The target is maleamate amidohydrolase from Actinomycetota: MHGPMSDTVILVIDMMNTYRHPDAETLIPHVEPIIDPLSRLVSEAHDRDDVELVYVNDNYGDFSAEFSDIVRSALDGERPDLVEPIVPQHGLRLMTKVRHSAFYATPLAYLLTQLKPDRLVLTGQVTEQCVLYTALDAYVRHFPVVIPRDGVAHIDPALGEAALQMMEQNMGAEIIAAADCLP

The starting binder is a nanobody: EVQLVESGGGVVQPGRSLRLSCAASGFSIKSHFMHWVRQAPGKGLEWIGNINSLGYKYYNPSLKSLVTISRDDSTNTLYLQMNSLRAEDTAIYYCARGDLWGDYLEGLLESWGKGTLVTVSS

The site spans several target helices and neighbouring loops. The binder's CDR2 lies against the target's I35 to H46 stretch and its P85 and Q89, CDR1 meets target E84 and V87, and CDR3 reaches target S68, V71 and the loop from V87 to H90. Numbering is sequential along each chain and follows no antibody scheme. All structures and outcomes here are computed, and none has been confirmed by experiment. Each mutant is compared with its parent, the best design so far.

What does N52H+Y58L do in CDR2? Predicted affinity falls sharply. In the parent, binder N52 hydrogen-bonds to target S39 and the P85 backbone, while binder Y58 rests against target S43, H46 and Q89. The mutant cannot be placed reliably, and either edit could be responsible.

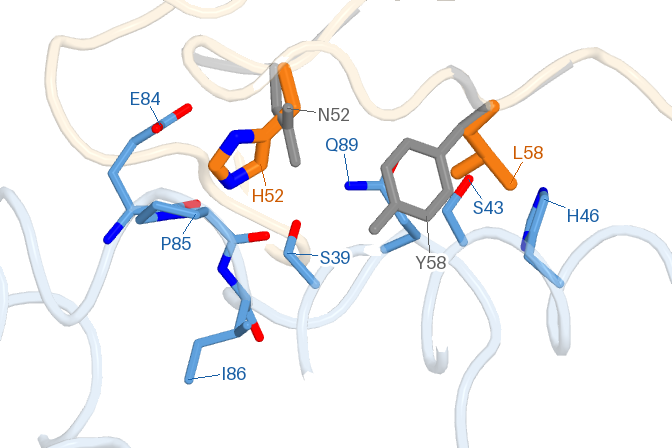
N52H+Y58L is overlaid on the parent's pose, with old side chains gray, new ones orange, and target residues including S39, H46, P85 and Q89 blue. Here and below, any dashes link polar atoms that lie close in one sampled model; the discussion ignores those that don't recur across predictions.

How about Y58F+W101V? Predicted binding is stronger, and this mutant becomes the parent. Binder F58 keeps the tyrosine's partners and adds target V42, so a ring without a hydroxyl may suit this partly nonpolar patch. The backbone of binder Y59 also gains a hydrogen bond to target H46. In CDR3, W101 lies against target S68, V71, V87 and P88 and bonds to the P88 backbone, whereas V101 finds no consistent partner. Neither edit can take the credit alone.

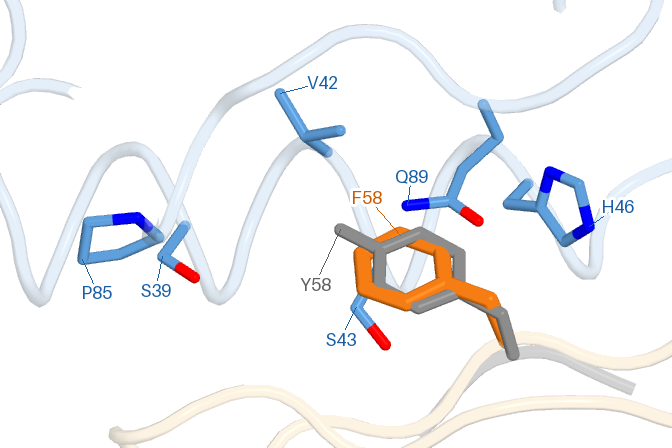
Y58F is shown beside target V42, S43, H46 and Q89.

What follows from L54Q+Y59V? The pair is predicted to impair binding severely. Binder L54 sits against target I35, D36 and P85; glutamine keeps P85 but exchanges the others for S39. Valine preserves the backbone bond from binder position 59 to target H46. Lost hydrophobic packing at 54 is therefore a plausible cause, though the edits are not separated.

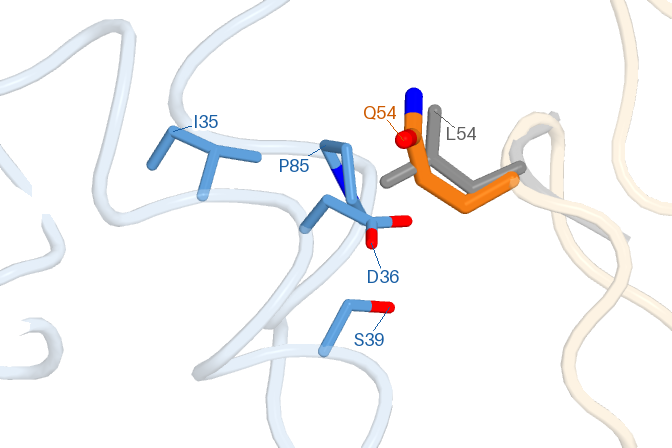
L54Q is shown with target I35, D36, S39 and P85.

How does F58Q+Y59N fare? Predicted binding is far weaker. Polar amides replace adjacent CDR2 rings, including the one covering target V42, S43, H46 and Q89. Glutamine probably cannot supply that broad surface, but the mutant's placement is too uncertain to show new contacts.

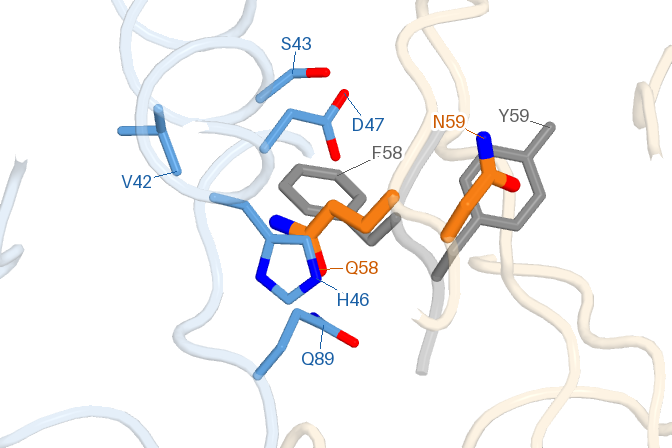
F58Q+Y59N appears with target V42, S43, H46, D47 and Q89.

What would you expect from F33Y+Y56G? Predicted affinity drops steeply. Binder F33, in CDR1, leans on target E84 and V87. Binder Y56, in CDR2, hydrogen-bonds to target D36 and lies along that helix over S39, R40 and S43. Glycine removes this side chain entirely, although without a dependable model of the mutant, the added hydroxyl at 33 remains a suspect too.

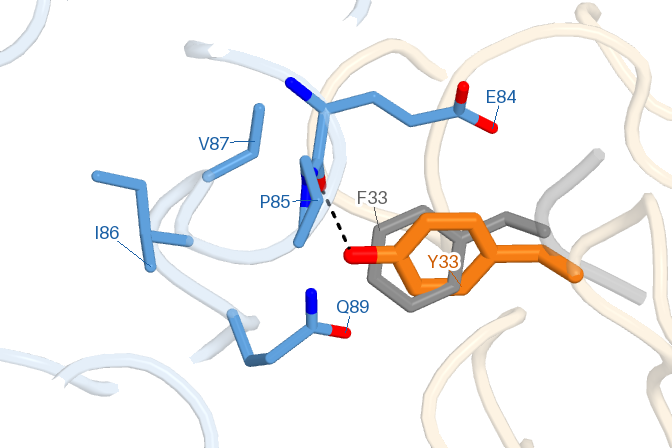
F33Y is drawn near target E84, P85 and V87.

And from Y56N+D103N? This combination is predicted to be very harmful, and no clear binding arrangement emerges. Binder D103, in CDR3, only grazes target H90 in the parent. Suspicion thus falls on position 56, where asparagine offers hydrogen bonding without tyrosine's reach or flat face.

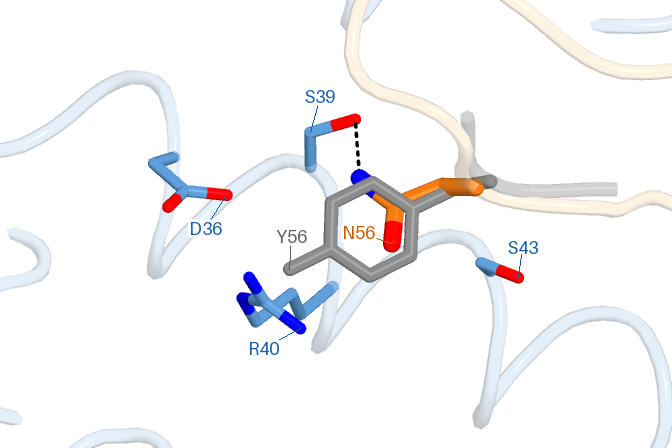
Y56N is shown against target D36, S39, R40 and S43.

Where does Y56Q+F58Y lead? Predicted affinity falls a long way, and the new contacts are uncertain. Tyrosine at binder position 58 is compatible with the starting interface, which suggests that taking the Y56 ring off the target helix does most of the damage.

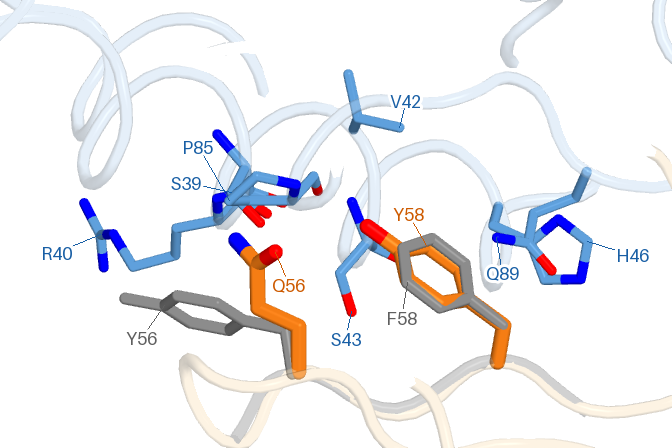
Y56Q+F58Y is laid onto the parent's pose beside target S39, R40, S43, H46 and Q89.

What happens with S53T+V101Y? Predicted binding is about the same, so the parent stays. Binder S53 hydrogen-bonds to target E84 through its side chain and backbone, while T53 merely brushes E84 and P85. Binder Y101 lightly reaches target R72, L75 and D76, where valine has no steady contact. The pose shifts, bringing binder L100 against target E84 and ending the packing of binder N52 against target P85. These gains and losses may cancel.

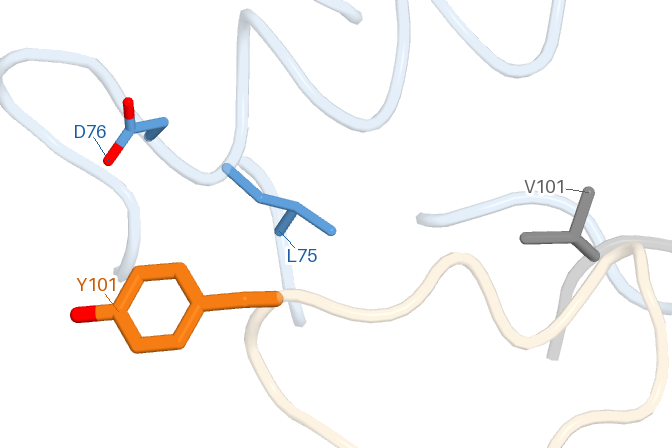
V101Y is shown near target L75 and D76, with the parent laid onto the new pose.

What about N52S+L100M? Predicted binding is much weaker, with no trustworthy placement. Binder L100 only skims target V71 and V87 in the parent, whereas binder N52 bonds to target S39 and P85. Serine may be too short to bridge them, though methionine could contribute to the loss.

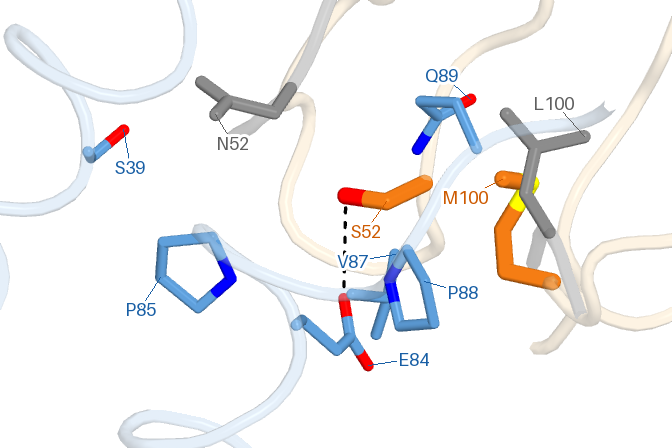
N52S+L100M appears with target S39, P85, V87 and Q89.

What does Y56Q do alone? It is predicted to impair binding greatly, so this edit needs no partner to cause a large loss. The mutant's contacts are unresolved, but a flexible amide presumably cannot both cover the target helix and bond to its D36 as tyrosine does.

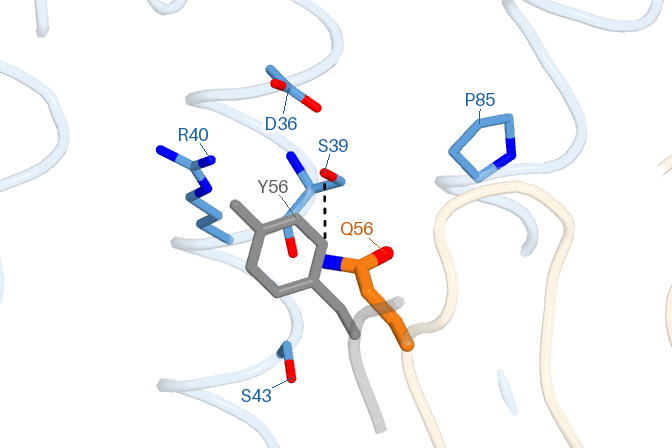
Y56Q is drawn with target D36, S39, R40 and S43.

How does Y56W+F58N compare? Predicted affinity falls heavily, and the complex cannot be modelled with confidence. Tryptophan keeps binder position 56 aromatic but is bulkier and has no hydroxyl for target D36. Asparagine meanwhile removes the ring beside target V42 and H46, so we cannot judge tryptophan separately.

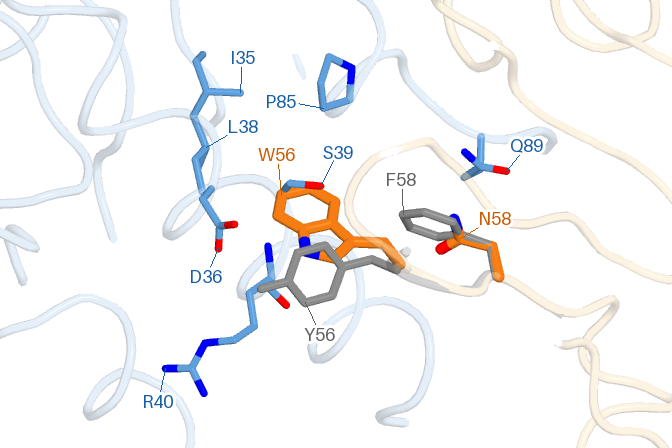
Y56W+F58N is overlaid on the parent's pose near target D36, S39, R40 and Q89.

And N52H by itself? It is predicted to be highly harmful. No reliable arrangement replaces the parent's bonds to target S39 and the P85 backbone. Histidine can form hydrogen bonds, as can serine, so the likely requirement is asparagine's particular length and geometry.

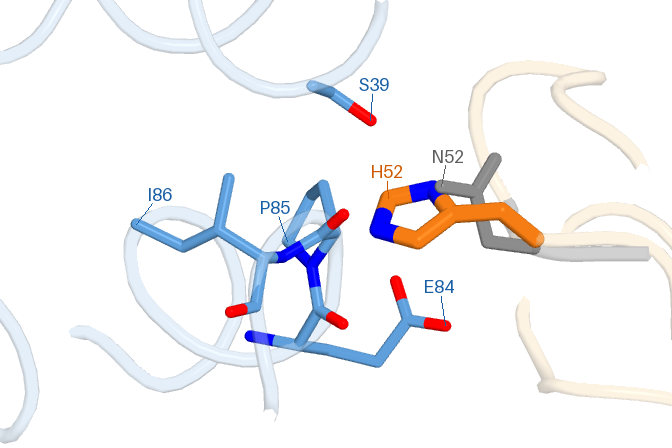
N52H is laid onto the parent's pose beside target S39, E84, P85 and I86.

What comes of F33L in CDR1? Predicted affinity rises, and the edit is carried forward. Leucine stays against target E84 and gives up phenylalanine's contact with target V87. The contacts alone do not explain the gain; perhaps the smaller side chain fits more comfortably.

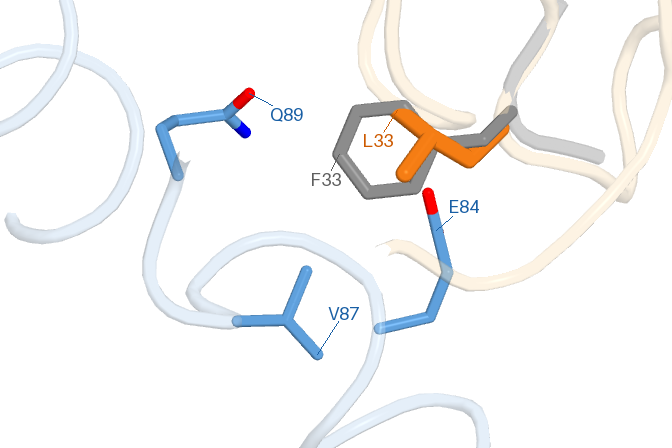
F33L is shown with target E84, V87 and Q89.

What is the effect of L33V+F58W? Predicted binding is far weaker. Both new side chains keep their predecessors' target partners, yet binder N52 no longer packs against target P85, and binder K64, in the framework, loses a salt bridge to target D49. Changing size at either position may disturb how the rest of the interface sits.

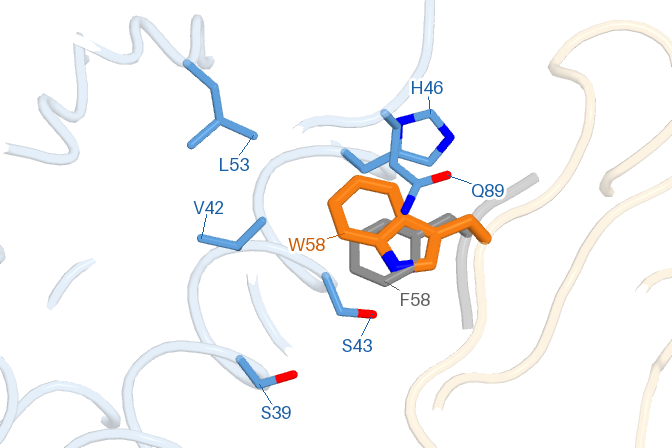
F58W is drawn among target V42, S43, H46 and Q89.

How does D99R+Y104S play out in CDR3? It is predicted to improve binding and becomes the parent. Binder D99 hardly reaches target L75, whereas R99 lies against it and forms a salt bridge with target D76. Binder S104 gives up tyrosine's contact with target H90. Swapping a negative charge for a long, positive side chain near an aspartate plausibly explains the gain, but neither edit is tested alone.

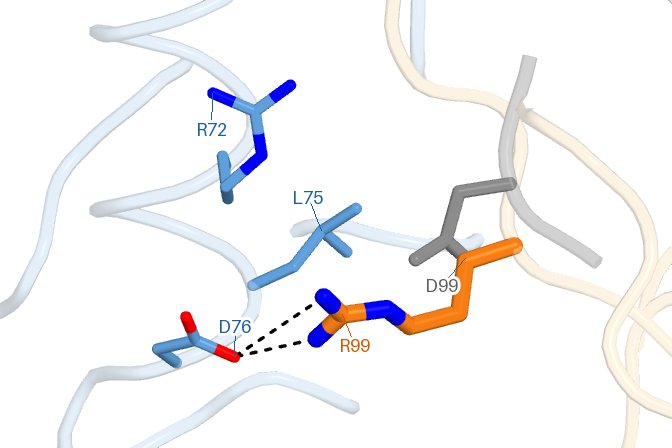
D99R is shown near target R72, L75 and D76.

The best design overall carries F33L+Y58F+D99R+W101V+Y104S, and its predicted binding is far stronger than the starting nanobody's: EVQLVESGGGVVQPGRSLRLSCAASGFSIKSHLMHWVRQAPGKGLEWIGNINSLGYKFYNPSLKSLVTISRDDSTNTLYLQMNSLRAEDTAIYYCARGRLVGDSLEGLLESWGKGTLVTVSS

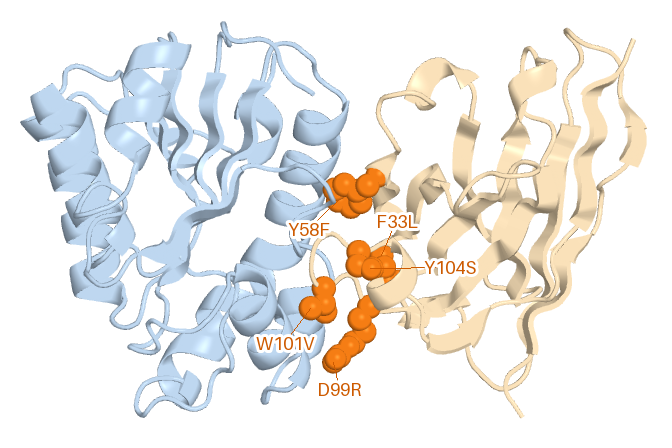
The whole final complex shows the target in pale blue and the binder in pale orange, with side chains that differ from the start as orange spheres.

So what does this target want from a binder? The predictions favor an interface built on CDR2: asparagine at 52 bridging target S39 and P85, tyrosine at 56 covering the helix and bonding to target D36, and phenylalanine at 58 against target V42, S43, H46 and Q89. Hydrophobic binder L54 supports this core, as do bonds from binder N50, S53 and K64 to target Q89, E84 and D49, respectively.

Around that core, they favor leucine at binder position 33 and, on the evidence of paired edits, arginine at 99 facing target D76. Large rings appear dispensable at binder positions 101 and 104, and V101 settles against target S68 and R72 in the final model. The predictions argue most directly against replacing binder N52 or Y56. Less certainly, they discourage a polar residue at 54, and either a nonaromatic residue or tryptophan at 58.